# Tuning a nanobody against a plasmid stabilization protein

The target is a plasmid stabilization system protein from Bacteria candidate phyla.

Target sequence: MKIVESHKFRKSFNSLDISVKRKTQKQFNLFLQNVFHPSLNTEKLEPKNKNIWSFRIDKNFRVIFTFTDKEKIYILDIGPHNIYKKIK

Starting nanobody, numbered sequentially along the chain: QVQLQESGGGVVGPGGSLRLACAFSGRTSSIAQMAWFRQTPGEERDFVAAISLSSGRKSYGDFVEGRFTITRDNAKNTVNLQMNFLKPEDTADYYCAALDIPNSDNAELYWGQGTQVTVSS

Here is the predicted structure of the unmutated complex.
């Protein structure tokens, strides 16, 4: 599994506290090893036709992404648990 | 569409073994990963094991502790879970899941109906 990062994700990530950045790196490593890792709570977001997924960094932060193929994901953003309300 | 059917559940004594099978059919060429989960009444589903259909990489939940093995039979389109040294705590409904990625717009997680495993003390 390979990860491609959006420009928006890079800006959001760079603005995070160092502790959240470290947790994010840890969760990416878990995701690359196992999409179903229990700490990720990987889920497809509503509405399902948007094909947007999320996984958890901690109780406060989530990553939102899409699957582009069987071996690649595209990271849309990182932010608070309500970040999907900002997606059109 | 992907269809999943679990089998192989049953009743076994502590320390016993069971082999679960998940047959998958329909559009199978776009399945990226297969997994097993388990659930007890009133609880959320717990991750048991997963296998990547492209790389063959396997992953297990911590509670497995080397007791379970996930394998794929490409000829039969099945994924199996060999469960050894079963404990009463392993009693649950076991569900097969498939992560299907036919294209960037249609990724979906499909679930089977489950098969009951009971480990009686």
């Amino acid at each position: 599994m390979k990860i491609v990062e959006s420009h928006k994700f890079r800006k959001s990530f760079n603005s995070l506290d160092i502790s959240v950045k470290r947790k994010t790196q840890k969760q990416f490593n878990l995701f690359l090893q196992n999409v179903f890792h229990p700490s990720l709570n990987t889920e497809k977001l509503e509405p399902k036709n948007k094909n947007i997924w999320s996984f958890r960094i901690d109780k406060n932060f989530r990553v939102i992404f899409t699957f582009t193929d069987k071996e690649k994901i595209y990271i849309l953003d990182i932010g608070p648990h309500n970040i999907y309300k900002k997606i059109k | 569409q992907v269809q999943l059917q679990e089998s192989g559940g049953g009743v076994v004594g502590p320390g016993g073994s069971l082999r679960l099978a998940c047959a998958f059919s329909g559009r199978t060429s776009s399945i990226a990963q297969m997994a097993w989960f388990r659930q007890t009444p009133g609880e959320e589903r717990d991750f048991v094991a997963a296998i990547s259909l492209s790389s063959g990489r396997k992953s297990y939940g911590d509670f497995v502790e080397g007791r379970f093995t996930i394998t794929r039979d490409n000829a039969k389109n099945t994924v199996n879970l060999q469960m050894n040294f079963l404990k009463p705590e392993d009693t649950a409904d076991y569900y097969c899941a498939a992560l299907d990625i036919p294209n960037s717009d249609n990724a979906e997680l499909y679930w089977g109906q489950g098969t009951q495993v009971t480990v009686s003390s």

All structures and outcomes here are computed predictions, not laboratory measurements.

## S104T/L109E

Problem: Does S104T/L109E hold the target as well as the starting design?

Solution: No, predicted binding is far worse, with no reliable pose. In the starting CDR3, S104 meets target T68 and L109 meets target F36. A charge beside that aromatic ring is plausibly costly, though neither mutation is tested alone.

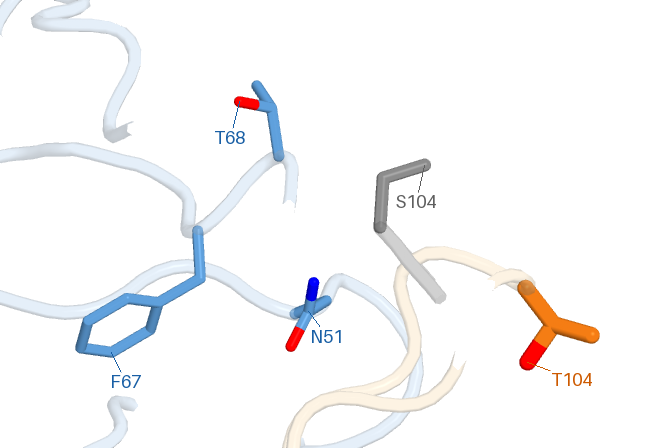
S104T overlaid on the earlier pose near target N51, F67 and T68, with the old side chain gray, the new orange and target residues blue. Each close-up shows one of several predicted models, with close polar atoms joined by dashes; the discussion ignores those that don't recur across predictions.

## Q33W

Problem: Where does Q33W stand relative to the incumbent, still the starting design?

Solution: Ahead, in predicted binding. The CDR1 glutamine only grazes target M1, V35 and F36, whereas tryptophan lies against N34, V35 and F36. Its broad ring probably covers this largely nonpolar patch better. Q33W is carried forward.

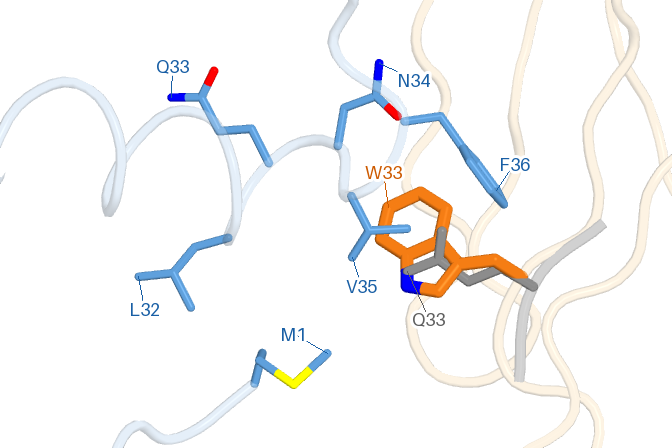
Binder Q33W with target M1 and residues L32 through F36.

## I101L/E108I

Problem: Is this binder improved by I101L/E108I?

Solution: It appears not; predicted binding worsens sharply, and no dependable pose emerges. In the incumbent's CDR3, I101 contacts target F67, D69 and K70, while E108 forms a salt bridge with target K44. Altered shape, lost charge or both could be responsible.

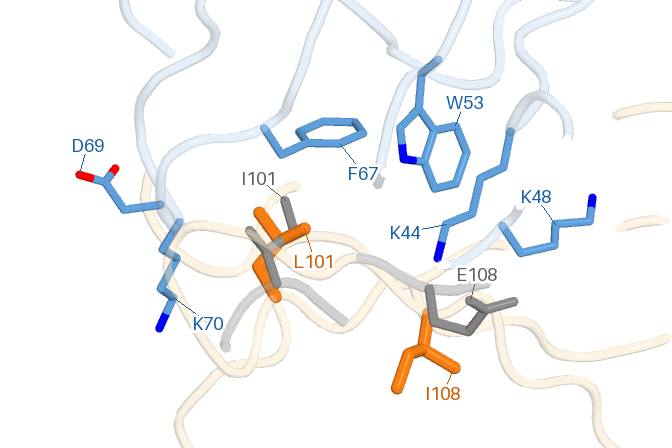
I101L/E108I with target K44, W53, F67, D69 and K70.

## A50G

Problem: Does A50G keep the incumbent's grip?

Solution: No, it is predicted to hold less well. The CDR2 alanine's light touch on target N34 and F36 disappears. Binder S59 and S104 gain hydrogen bonds to target N34 and T68, so contacts alone do not explain the decline. Glycine may loosen the strand.

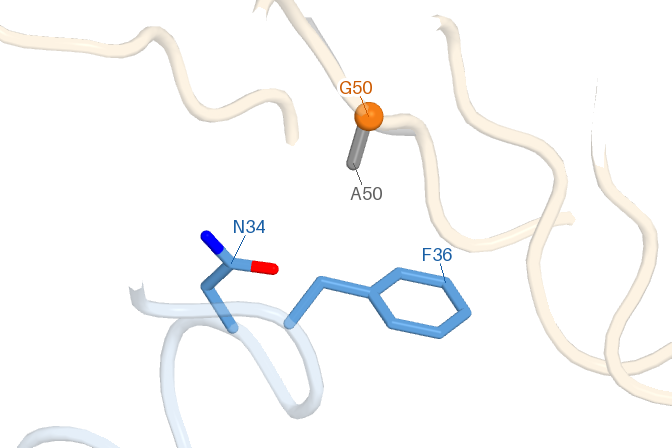
A50G beside target N34 and F36.

## A32I/N103F/E108Q

Problem: How does A32I/N103F/E108Q compare with the incumbent?

Solution: It falls far behind in the prediction. I32 keeps alanine's contact with target K70, and F103 merely brushes target T68. Neutral Q108 loses the salt bridge to target K44. Binder S104 also leaves T68, although S59 gains a hydrogen bond to target N34. No single culprit is isolated.

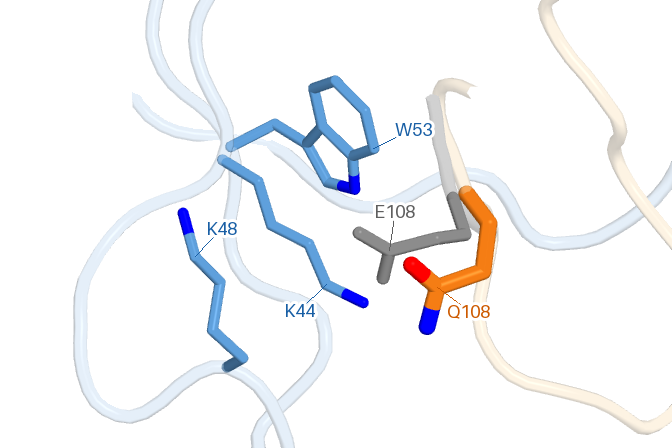
E108Q near target K44, K48 and W53.

## S54Y/S59H/L99F

Problem: Does S54Y/S59H/L99F improve the binder?

Solution: It appears not; modelled binding drops steeply, without a trustworthy pose. The CDR2 serines 54 and 59 originally meet target E71 and N34, and CDR3's L99 rests against target W53 and F67. Three larger rings may overcrowd these sites.

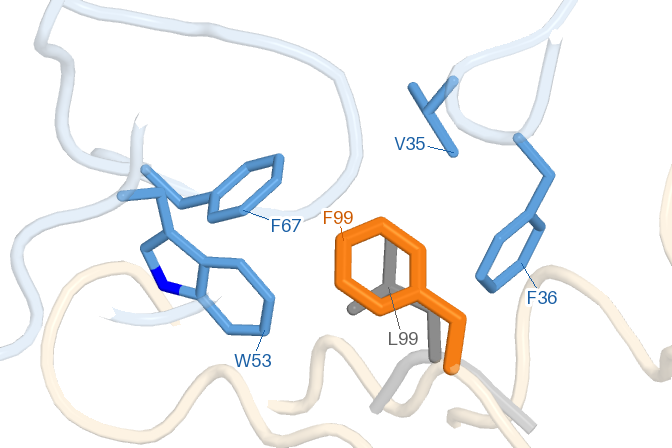
L99F among target V35, F36, W53 and F67.

## S30K/A107Q

Problem: Does S30K/A107Q hold on as well as the incumbent?

Solution: No, predicted binding is much weaker and placement uncertain. S30 lies at the edge of target K70, where another lysine could be repelled. A107 nestles against target W53 and F67, its backbone hydrogen-bonded to K44, so glutamine may not fit.

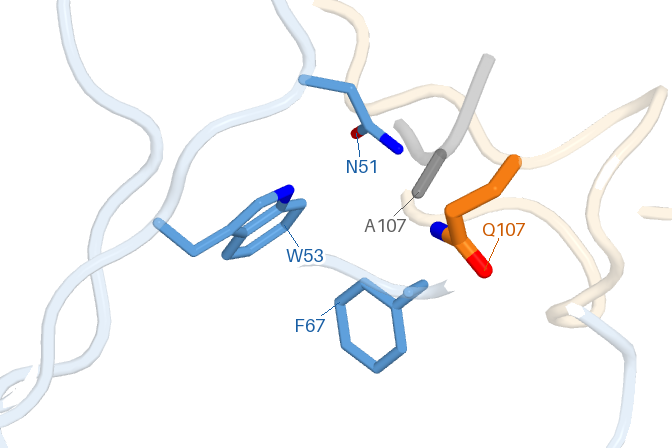
A107Q with target N51, W53 and F67.

## S29E/N106Q

Problem: Where does S29E/N106Q stand against the incumbent?

Solution: About level in predicted binding. Position 29 keeps its hydrogen bond to target K70, which uses the binder's backbone and so needs no particular side chain. Position 106 only skims target N51 either way. The incumbent stays.

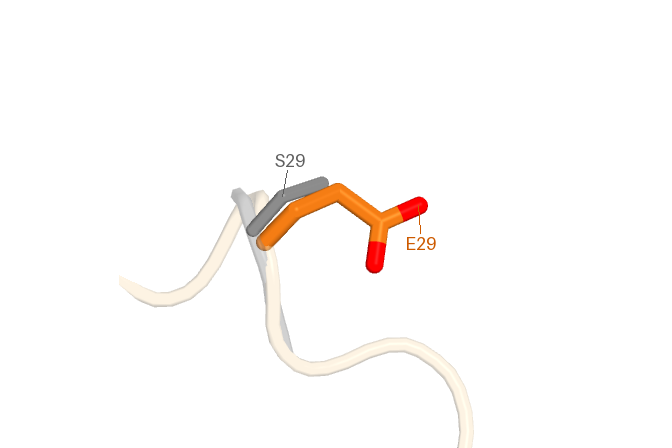
S29E, with no target residue close enough to draw.

## A50N/E108Y

Problem: Is the binder improved by A50N/E108Y?

Solution: It appears not; predicted binding is far poorer, with no convincing pose. Asparagine adds polar bulk where A50 approaches target N34 and F36, and tyrosine removes the charge that pairs with target K44. Either could hurt.

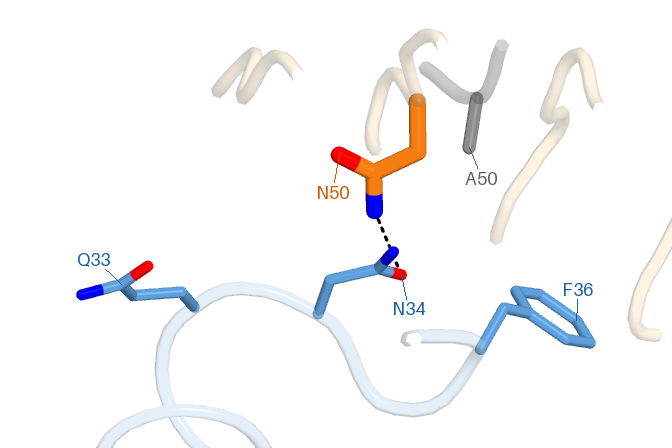
A50N near target Q33, N34 and F36.

## A32F/W33S/I101V

Problem: Does A32F/W33S/I101V maintain the incumbent's hold?

Solution: No, its computed hold is far weaker. F32 reaches beyond target K70 to M1, V35, F67 and E71, but S33 retains only target F36 of tryptophan's partners, and V101 loses K70. Losing the tryptophan is a plausible cause; extra contacts elsewhere do not rescue this mutant.

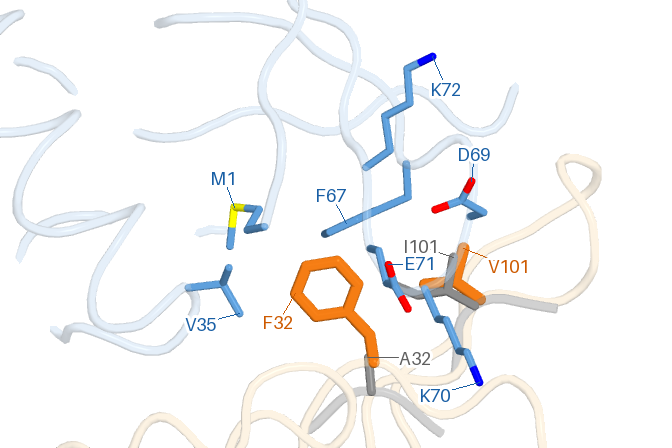
A32F and I101V with target M1, V35, F67 and D69 through K72.

## E108D/L109I

Problem: Where does E108D/L109I rank against the incumbent?

Solution: Ahead, by prediction. The shorter D108 gives up the salt bridge to target K44, but I109 contacts target W53 as well as F36, and binder L99 gains F36. Better nonpolar packing may outweigh the lost bridge. Both mutations are carried forward.

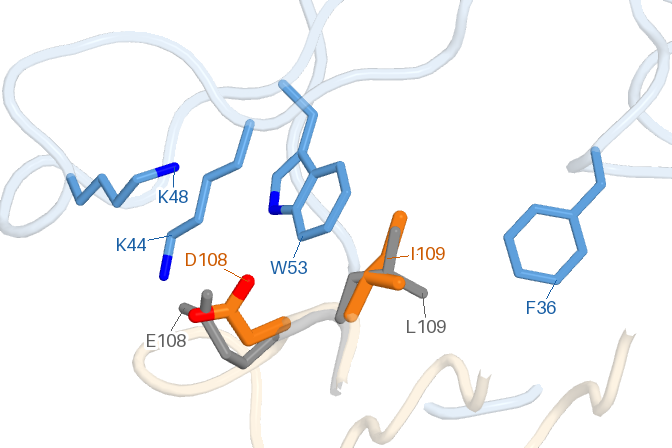
E108D/L109I with target F36, K44, K48 and W53.

## W33Y/R57S/I101V

Problem: Does W33Y/R57S/I101V make a better binder?

Solution: It appears not; predicted binding worsens greatly. Binder W33 now spans target Q33 through F36, while tyrosine covers only V35 and F36. S57 loses arginine's contact with target Q33, and binder S104 leaves target T68. V101 keeps isoleucine's partners, pointing suspicion toward the other two mutations.

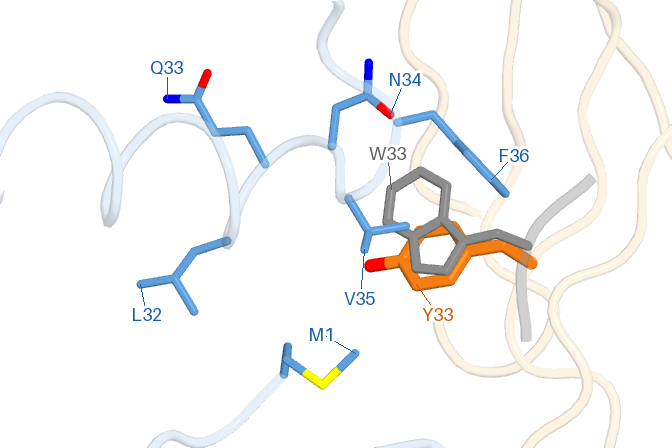
W33Y beside target M1 and L32 through F36.

## I101V

Problem: Does I101V alone hold the target as well as before?

Solution: Yes, about as well, according to the prediction. Valine is also beta-branched and still reaches target F67, D69 and K70, so isoleucine's extra carbon seems dispensable. The incumbent keeps I101.

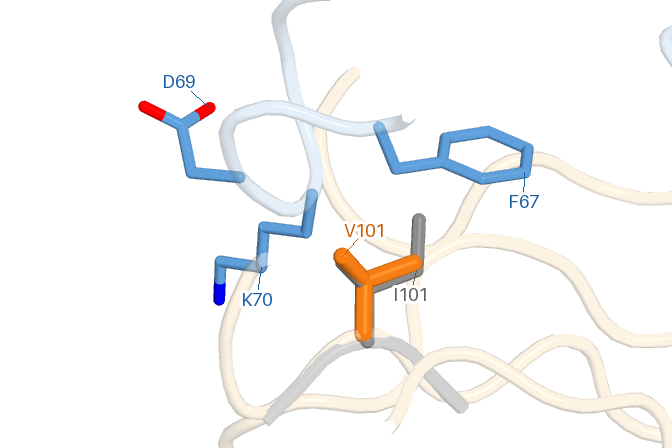
I101V against target F67, D69 and K70.

## A32M/I101V

Problem: How does A32M/I101V stand relative to the incumbent?

Solution: Roughly level in modelled binding. Methionine adds target M1 and F67 to alanine's contact with K70, and V101 keeps the same partners. CDR1 evidently has room here, but filling it brings no clear benefit. The incumbent stays.

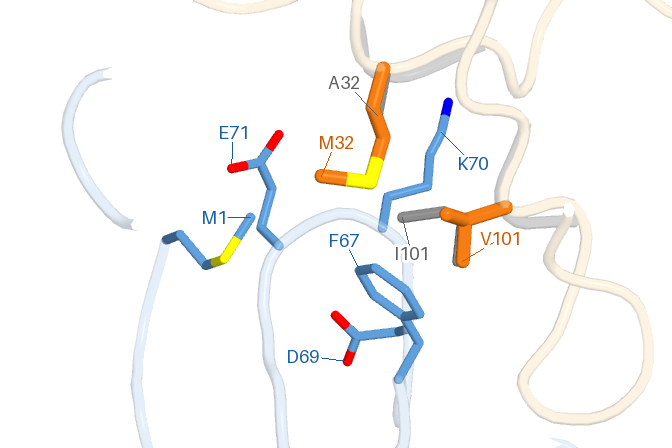
A32M/I101V with target M1, F67, D69, K70 and E71.

## S52R/R57S/I101V

Problem: Is the binder improved by S52R/R57S/I101V?

Solution: It appears so; predicted binding strengthens. In CDR2, S52 makes no lasting contact, but arginine reaches target M1 and forms a salt bridge with E71. S57 loses target Q33, and V101 preserves its contacts. The new charge pair is the likeliest explanation, though S52R is never tested alone. All three are carried forward.

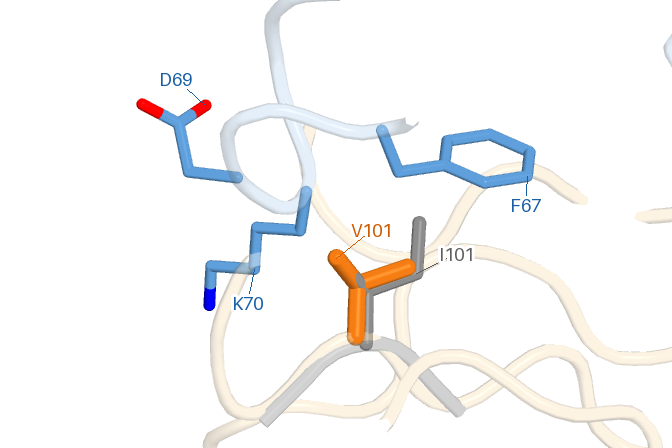
I101V beside target F67, D69 and K70.

## W33V/I109F

Problem: Does W33V/I109F hold on as well as the incumbent?

Solution: No, it is expected to hold less well. V33 keeps target V35 and F36 but loses Q33 and N34. F109 adds target T42, while binder L99 loses target W53. Binder R52 trades target M1 for a hydrogen bond to K70's backbone. Reduced CDR1 coverage and CDR3 crowding are both plausible causes.

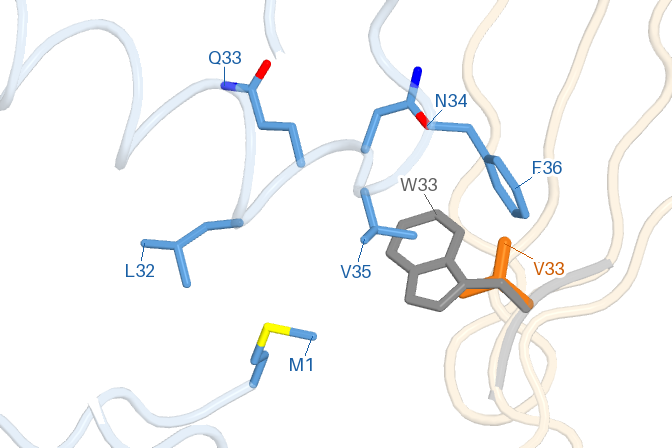
W33V with target M1 and L32 through F36.

## L53W/K58A/I109L

Problem: Where does L53W/K58A/I109L stand against the incumbent?

Solution: About level in predicted binding. Binder positions 53 and 58 make no persistent target contact before or after. L109 keeps target F36 but loses target W53, while binder D108 gains a salt bridge to target K44, perhaps compensating. The incumbent stays.

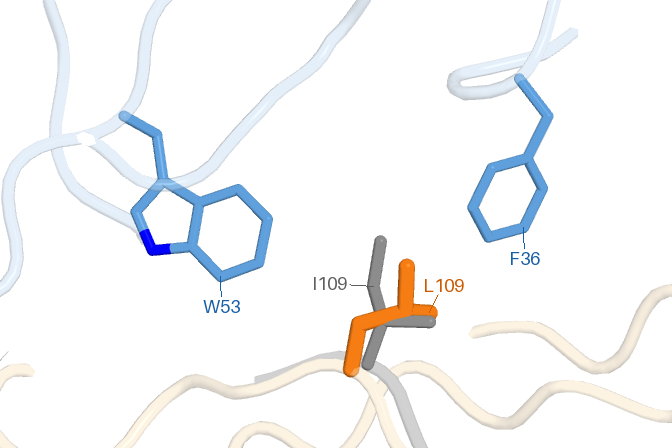
I109L near target F36 and W53.

## What the target wants

The best design carries Q33W/S52R/R57S/I101V/E108D/L109I. It has a confidently modelled interface and is predicted to bind far better than the start.

Final sequence: QVQLQESGGGVVGPGGSLRLACAFSGRTSSIAWMAWFRQTPGEERDFVAAIRLSSGSKSYGDFVEGRFTITRDNAKNTVNLQMNFLKPEDTADYYCAALDVPNSDNADIYWGQGTQVTVSS

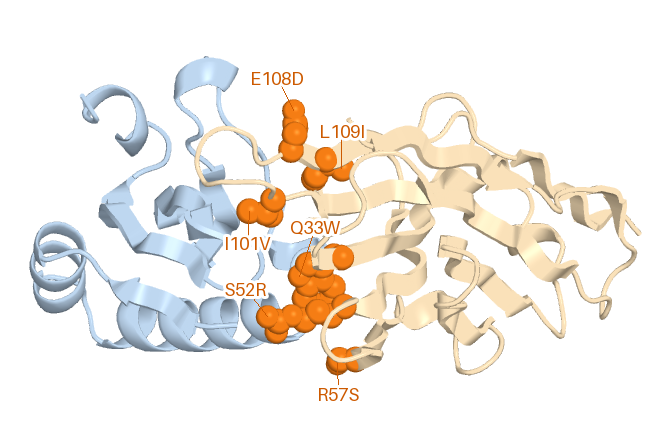
The final complex, with the target pale blue, the binder pale orange and side chains that differ from the start as orange spheres.

The predictions favor nonpolar coverage of target F36, W53 and F67. Binder W33, A35, L99, I109 and framework F37 and F47 surround F36. L99, A107 and I109 meet W53, and valine or isoleucine at 101 suits F67. Tryptophan is favored at binder position 33, where every mutant replacing it fares worse, albeit alongside other mutations.

Around this core, the predictions favor R52 paired with target E71, and small polar S54 and S59 hydrogen-bonded to target E71 and the backbone of target Q33. An acidic residue at binder 108 seems preferable even without a steady bridge to target K44, since every neutral replacement occurs in a much poorer mutant.

They disfavor glycine at binder 50 and, less certainly because the mutations come in groups, charge at 109 and extra bulk at 50, 54, 59, 99 and 107. Binder positions 29, 53, 58 and 106 appear tolerant, and added contacts at 32 bring no clear predicted gain.